User: Which surface of the target does this nanobody cover? The target is an antibiotic biosynthesis monooxygenase from Enterobacterales.

Target sequence: MSEIKVVALIKAMPEHRAAVDKAVRAMVAPSRSEPGCIQYDLHEEQGHPGAFVFIERWTSEQALKEHMAMSYHDAFLAELEGKLVSLEVKKLTQL

Starting nanobody: QVQLQESGGGLVQAGGSLRLSCAVSGSDISNFRVGWYRQAPGKQREFVASIRSDGSTKYRDSVKGRFTISRDNAKNTVYLQMNSLKPEDTAVYYCNALNLGPSDGVIYQLYWGQGTQVTVSS

The predicted pose of the binder on its target:
């Protein structure tokens, strides 16, 4: 089974940049501790304050589903509610 | 493709009421979190209210008790009932929808409508 690759694009509303920054940073350590997590790297888009990017690799579809079902993942989405200009999380197929 | 259309805006006297509608096409909203936001001239867009798929709601403190968000999944529509309107509620109101259900290749996506003007005269 191929690894599952994910990109998450999160753009904070300007007045909520600090809160979203804190929330996205808080996701890194617990996500990396999941047995199915191969890569979980947080970035900020160059020249675009508050535009965050996660680059993720998971061992399987099941591992990704387990990540999305974690209580801290639910808490993360709840913290972001009302604070985003955009949110997009996509699974990728390598060509 | 998912599209959101707001309606129900207009001019109303202070103390009056309006009901905004957010009609969603291109997908069933049963798994969506839908929210209302507003933007006054020269200000940043701000959260007003949201409703999750399980019917739970969240409100900006300044609108609690005056505004009610509701959903009608059969009509694929979310409503914002705005009562006791004040001049400071004047803004363009936008709905957005967050797709939390699985689809091929997209796990989460936030969609925005084009907005509807609400003007509250004193």
């Amino acid at each position: 089974m191929s690894e599952i690759k994910v990109v998450a694009l999160i753009k904070a509303m300007p007045e909520h940049r600090a809160a979203v920054d804190k929330a996205v940073r808080a996701m890194v350590a617990p996500s990396r501790s999941e047995p199915g997590c191969i890569q979980y790297d947080l970035h900020e888009e160059q020249g675009h304050p508050g535009a965050f990017v996660f680059i993720e690799r998971w061992t399987s579809e099941q591992a990704l589903k387990e990540h999305m079902a974690m209580s801290y993942h639910d808490a993360f989405l709840a913290e972001l509610e009302g604070k985003l200009v955009s949110l997009e999380v996509k699974k990728l197929t390598q060509l | 493709q998912v599209q959101l259309q707001e309606s129900g805006g207009g001019l109303v006297q202070a103390g009056g009421s309006l009901r905004l509608s957010c009609a969603v096409s291109g997908s069933d909203i049963s798994n969506f979190r839908v929210g209302w936001y507003r933007q006054a001239p020269g200000k940043q867009r701000e959260f007003v209210a949201s409703i999750r798929s399980d019917g739970s709601t969240k409100y900006r403190d300044s609108v609690k008790g005056r505004f009610t968000i509701s959903r009608d999944n059969a009509k694929n529509t979310v409503y914002l009932q705005m009562n006791s309107l004040k001049p400071e509620d004047t803004a363009v109101y936008y709905c957005n929808a967050l797709n939390l259900g699985p689809s091929d290749g997209v796990i989460y996506q936030l969609y925005w409508g084009q907005g509807t003007q609400v003007t509250v005269s004193s």

Reply: It covers an exposed strand, target Val85 to Lys91, with nearby helices and loops. The binder's CDR3 pairs with that strand through backbone hydrogen bonds, its CDR1 and CDR2 meet target Glu81, and its framework rests on target Met13 and Gly82. Numbering is sequential along each chain, not by an antibody scheme. All structures and binding outcomes here are predicted, not measured.

User: Are R33I and Y108L together expected to increase affinity?

Reply: Yes, an increase is expected. In CDR1, Ile33 gives up arginine's salt bridge to target Glu81. In CDR3, Leu108 loses tyrosine's contacts with target His73 and Leu87 but still meets Met68, Leu77 and Val89, a greasy patch that plausibly suits leucine. Lost contacts do not explain a gain, and neither replacement can be credited alone. This mutant becomes the parent, the design on which further replacements are made.

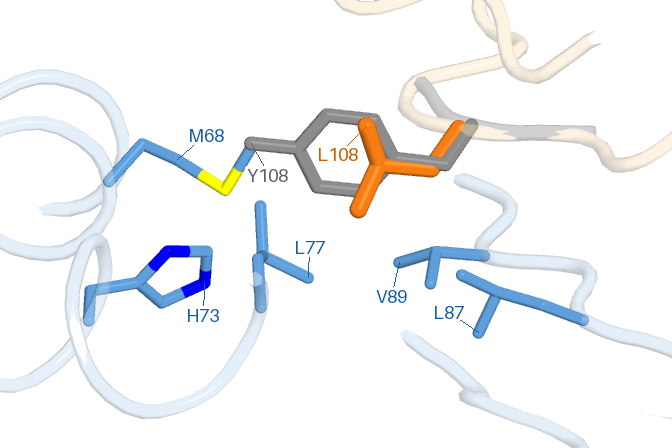
Y108L beside target Met68, His73, Leu77, Leu87 and Val89, with the old side chain gray, the new one orange and target residues blue. The close-ups each come from a single predicted structure, whose polar contacts are dashed; the text counts only contacts that most of the models share.

User: Is S30N with I107L a gain or a loss for binding?

Reply: Seemingly neither; the prediction is a wash, and the parent stays. Binder position 30 has no lasting contact either way. Binder Leu107 keeps target Val89 but loses isoleucine's backbone bond to it and its packing against Val6, Met68 and Lys91, at surprisingly little apparent cost.

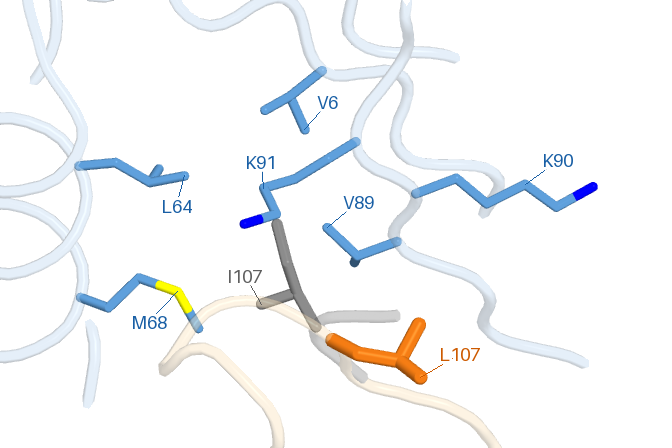
I107L among target Val6, Leu64, Met68, Val89 and Lys91.

User: Would the V106I mutant bind less well than the parent?

Reply: No, it is predicted to bind about as well, so the parent stands. Either side chain only grazes target Val89, leaving an extra methyl little to do. Elsewhere, binder Ile33 settles against target Glu81, and binder Gln44 leaves target Glu15.

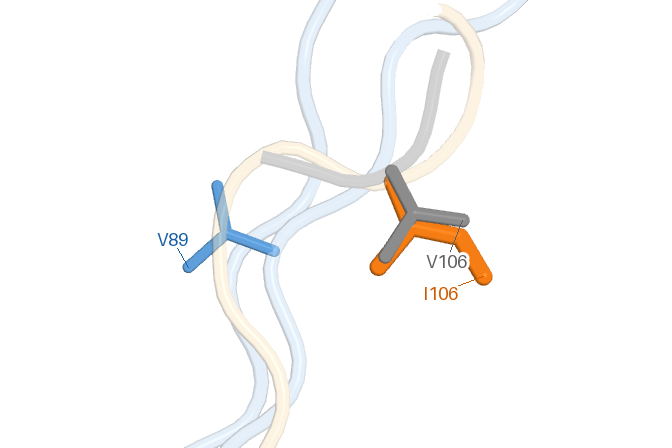
V106I next to target Val89.

User: Is S50K expected to raise affinity?

Reply: No; a decrease is expected. In CDR2, serine's hydrogen bond to target Glu81 becomes a salt bridge with added packing. However, binder Tyr37 loses its contact with target Met13 and its hydrogen bond to Gly82, while binder Gln44 and Trp112 find new partners. The long lysine may nudge the framework out of place.

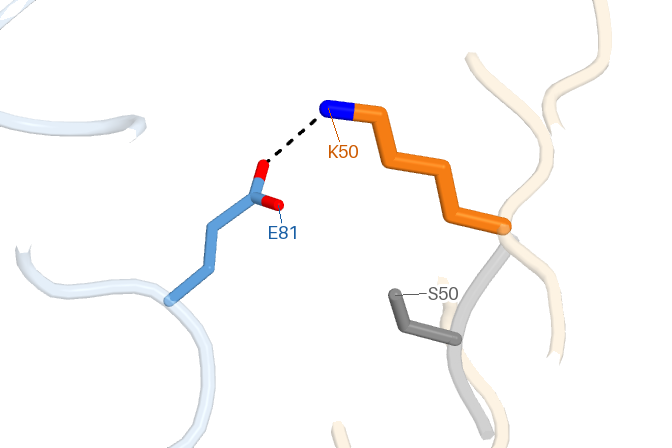
S50K next to target Glu81.

User: In your view, is K58L with L110G a gain or a loss?

Reply: A large predicted loss, with no reliable bound arrangement to inspect. In the parent, binder Lys58 forms a salt bridge with target Glu81, and binder Leu110 lies against target Leu84, Ser86 and Leu87. The mutant removes both the charge and the packing side chain, and either could matter.

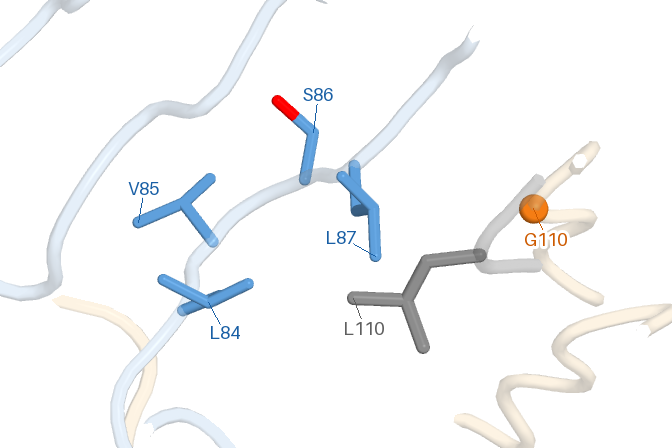
L110G beside target Leu84 through Leu87.

User: Would I107V with L108S bind less well than the parent?

Reply: Yes, less well, by prediction. Binder Val107 only brushes target Val89, and binder Ser108 keeps Val89 but gives up target Met68 and Leu77. Binder Gly105 and Tyr37 also lose hydrogen bonds, despite new packing by binder Ile33 and Pro102. The smaller side chains probably cover the hydrophobic patch poorly.

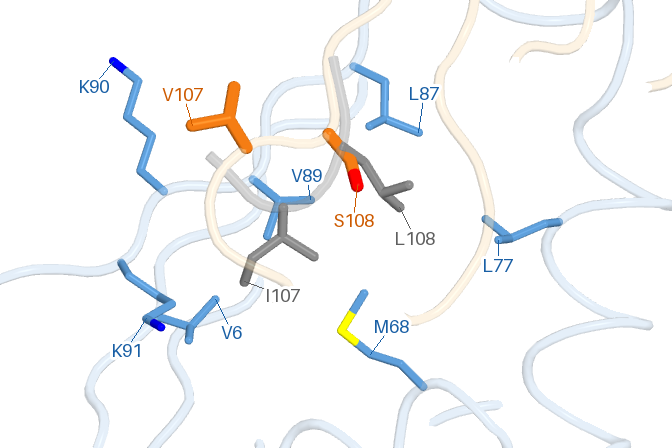
I107V and L108S among target Val6, Met68, Leu77, Val89 and Lys91.

User: Should S50G with L110A increase affinity?

Reply: No; a large decrease is expected, and the complex cannot be placed with confidence. Glycine lacks the hydroxyl that binder Ser50 offers target Glu81, and alanine retains little of the leucine that covers target Leu84, Ser86 and Leu87. Their shares of the loss cannot be separated.

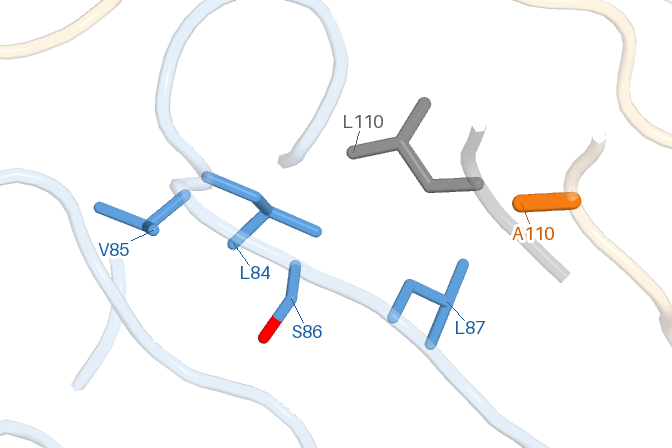
L110A beside target Leu84 through Leu87.

User: Is Q109K a gain or a loss for binding?

Reply: A gain, according to the prediction. Binder Gln109 already rests against Glu88 on the target strand. Lysine preserves that contact and adds a salt bridge, so charge pairing is the likely benefit. This mutant becomes the parent.

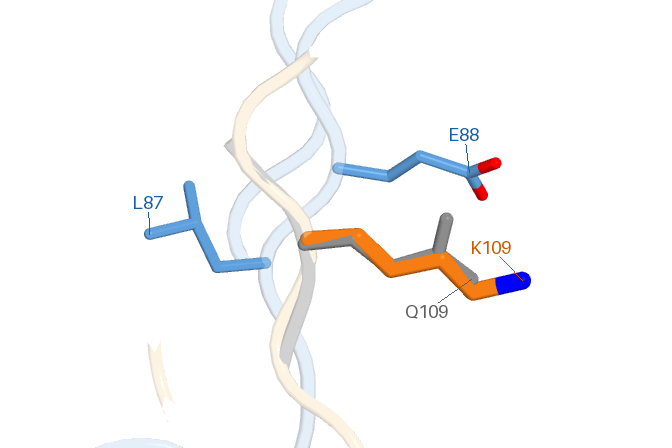
Q109K beside target Leu87 and Glu88.

User: Would L98E with L110G bind less well than this parent?

Reply: Yes, far less well in the prediction, which settles on no trustworthy complex. Both binder leucines touch target Leu87 in the parent. Putting a charge beside that nonpolar residue while stripping away its other partner plausibly undoes the cluster.

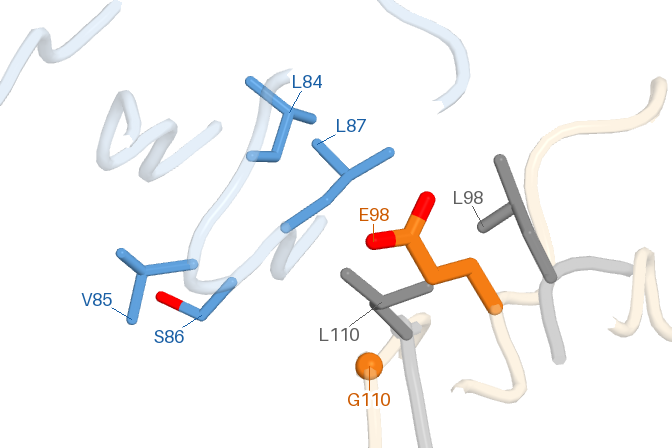
L98E and L110G near target Leu84 through Leu87.

User: Is L98Y with I107L expected to improve affinity?

Reply: No; a decrease is expected. Binder Leu98 sits against target Leu87, whereas tyrosine only skims Leu77, Glu81 and Leu87. Binder position 107 meets just target Val89 in both the current parent and the mutant. A poorly fitting ring is a possible cause, though it is not isolated.

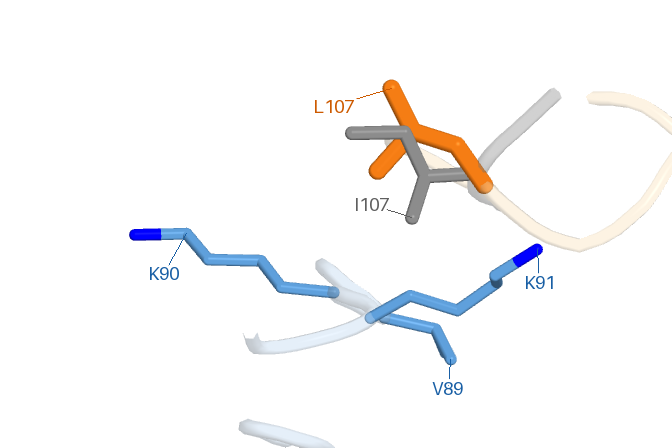
I107L beside target Val89, Lys90 and Lys91.

User: Does S50D with L110Y come out as a gain or a loss?

Reply: A large computed loss. Binder Asp50 replaces a hydrogen bond to target Glu81 with a nearby negative charge, which should repel. Binder Tyr110 keeps leucine's partners and its backbone bond to target Leu87. The contacts point toward repulsion, but tyrosine's bulk may also count.

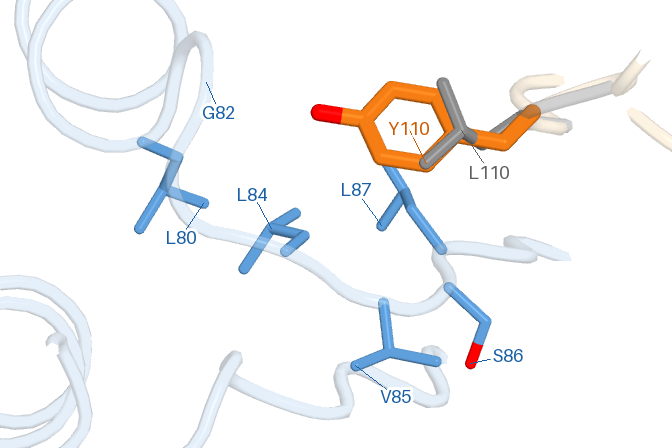
L110Y among target Leu80, Gly82 and Leu84 through Leu87.

User: Would L108F with L110D bind less well than the parent?

Reply: Yes, much weaker binding is predicted. Binder Phe108 adds contacts with target His73 and Leu87. Binder Asp110 gains a hydrogen bond to the backbone of target Leu87 but no longer packs against it or Leu84. A carboxylate is costly to pull out of water and probably a poor substitute for leucine there.

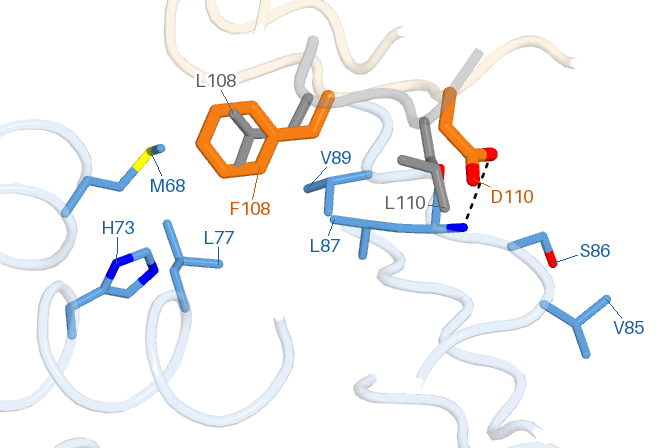
L108F and L110D near target Met68, His73, Ser86, Leu87 and Val89.

User: Is higher affinity expected from S50R with D104A?

Reply: No; lower affinity is expected. Binder Arg50 trades serine's hydrogen bond for a salt bridge with target Glu81, while binder position 104 has no stable contact before or after. The result echoes S50K and suggests that long side chains fit badly here, although D104A may contribute.

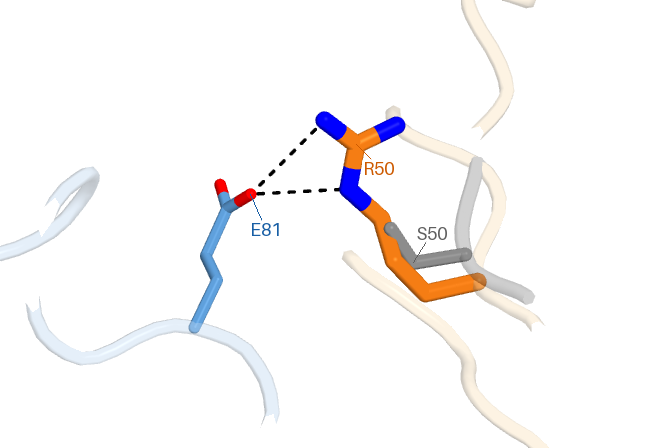
S50R next to target Glu81.

User: Is I107L with K109Q a gain or a loss?

Reply: Seemingly a loss, as modelled. Binder Leu107 adds target Val6, Leu64, Met68 and Lys91 to its partners and forms a backbone bond with Val89. Binder Gln109, however, forfeits the salt bridge to target Glu88. Since Q109K helps on its own, reversing it is the likelier cause.

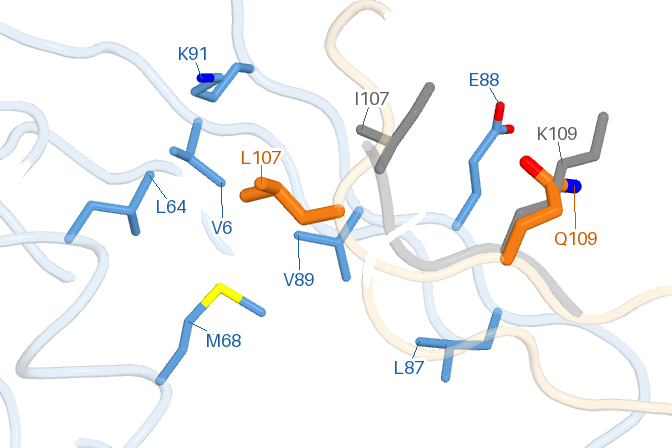
I107L and K109Q among target Val6, Leu64, Met68, Glu88, Val89 and Lys91.

User: Would L98F with L108I bind less well than the parent?

Reply: Yes, it is predicted to bind less well. Binder Phe98 keeps target Leu87 and reaches Leu77, while binder Ile108 keeps target Met68 and Val89 and reaches Leu87. These added contacts do not explain the decline.

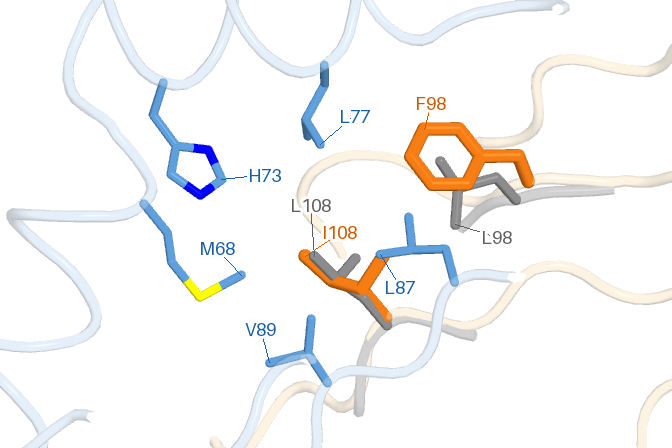
L98F and L108I near target Met68, Leu77, Leu87 and Val89.

User: Should R52N with L98Q raise affinity?

Reply: No; a drop is expected. In CDR2, Asn52 loses arginine's salt bridge to target Glu81 and finds no steady partner. Binder Gln98 still touches target Leu87, but brings a polar amide to a nonpolar neighbour. Either replacement could be responsible.

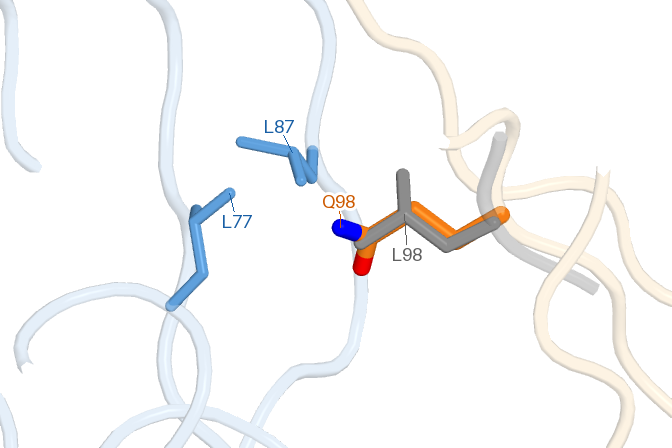
L98Q beside target Leu77 and Leu87.

User: Is I107P with L108I a gain or a loss, in your view?

Reply: Apparently neither; predicted binding is about level, and the parent stays. Binder Pro107 touches target Val89 more lightly than isoleucine does, and binder Ile108 preserves leucine's contacts. Binder Ser50 gains packing against target Glu81, while binder Lys109 loses its salt bridge. Why these changes balance is unclear.

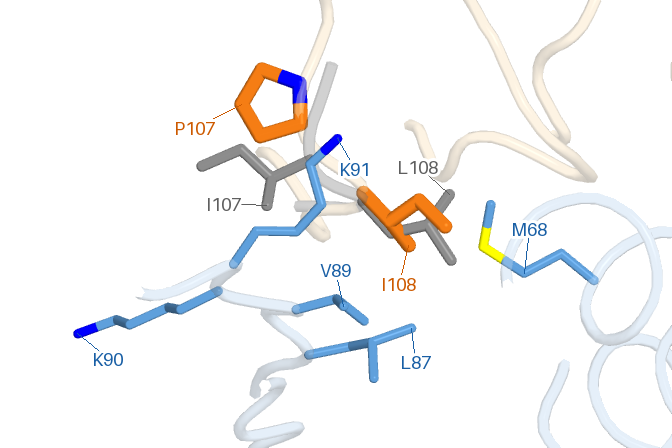
I107P and L108I near target Met68, Leu87, Val89 and Lys91.

User: Would P102E with I107L bind less well than the parent?

Reply: No, it is predicted to bind better. In CDR3, Pro102 has no regular partner, whereas Glu102 forms a salt bridge with target Lys91, despite lying near the like-charged target Glu61. Binder Leu107 extends from target Val89 to Val6, Leu64 and Lys91, and gains a backbone bond to Val89. Earlier mutants containing I107L show no gain, which hints at a role for the glutamate without isolating it. Both replacements enter the parent.

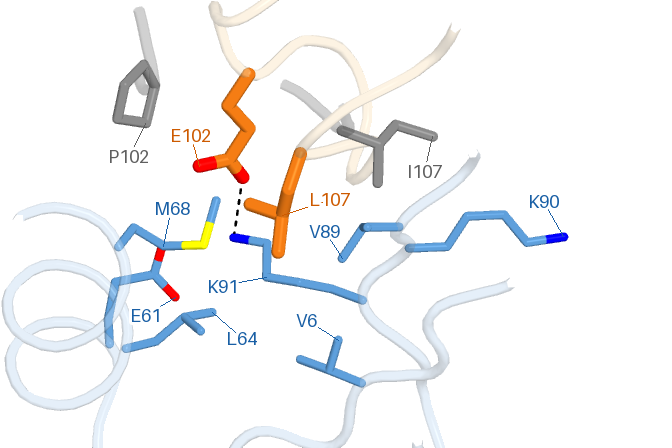
P102E and I107L among target Val6, Glu61, Leu64, Val89 and Lys91.

User: Is L108V expected to increase affinity?

Reply: No; a decrease is expected. Binder Val108 keeps the backbone bond to target Val89 and picks up Leu87, but loses Met68 and Leu77. Valine seems too short to reach those helix residues, so leucine stays.

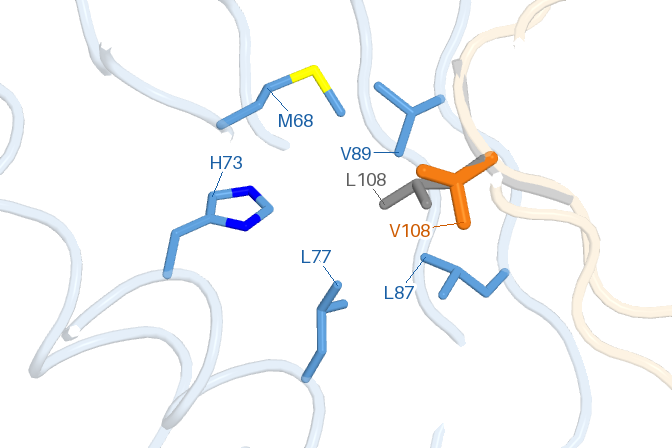
L108V beside target Met68, His73, Leu77, Leu87 and Val89.

User: Which design is best overall, and what does this target want from a binder?

Reply: The best carries R33I, P102E, I107L, Y108L and Q109K, and is predicted to bind far better than the start, with a confidently modelled interface.

Final nanobody: QVQLQESGGGLVQAGGSLRLSCAVSGSDISNFIVGWYRQAPGKQREFVASIRSDGSTKYRDSVKGRFTISRDNAKNTVYLQMNSLKPEDTAVYYCNALNLGESDGVLLKLYWGQGTQVTVSS

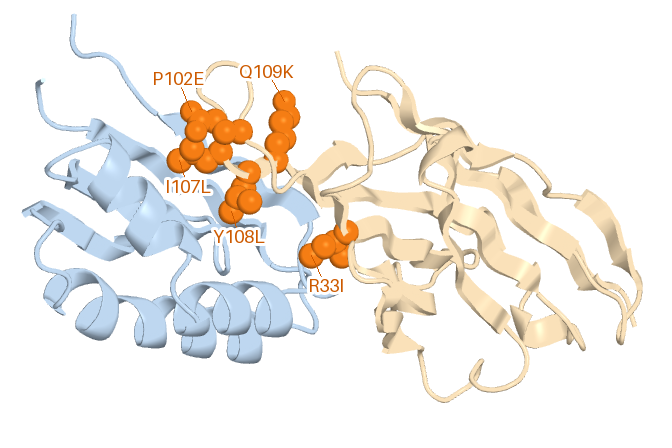
The whole final complex, with the target pale blue, the binder pale orange and side chains that differ from the start as orange spheres.

The predictions favor a CDR3 that pairs with the target strand and lays aliphatic side chains along it. Binder Leu98 and Leu110 meet target Leu87, and binder Leu108 reaches target Met68 and Leu77, while binder positions 106 and 107 appear more tolerant. They also favor complementary charges along that strand: binder Lys109 opposite target Glu88 and, less certainly, binder Glu102 opposite target Lys91. Around target Glu81, the favored design keeps a small hydrogen-bonding Ser50 with positive Arg52 and Lys58. Its framework residues Tyr37, Phe47 and Trp112 cover the region of target Met13 and Gly82, though no mutant tests them.

The predictions argue against long or charged side chains at binder position 50 and short ones at 108. They also disfavor aromatic or polar residues at 98 and, most sharply, giving up Leu110, although the evidence for these two positions comes only from paired replacements.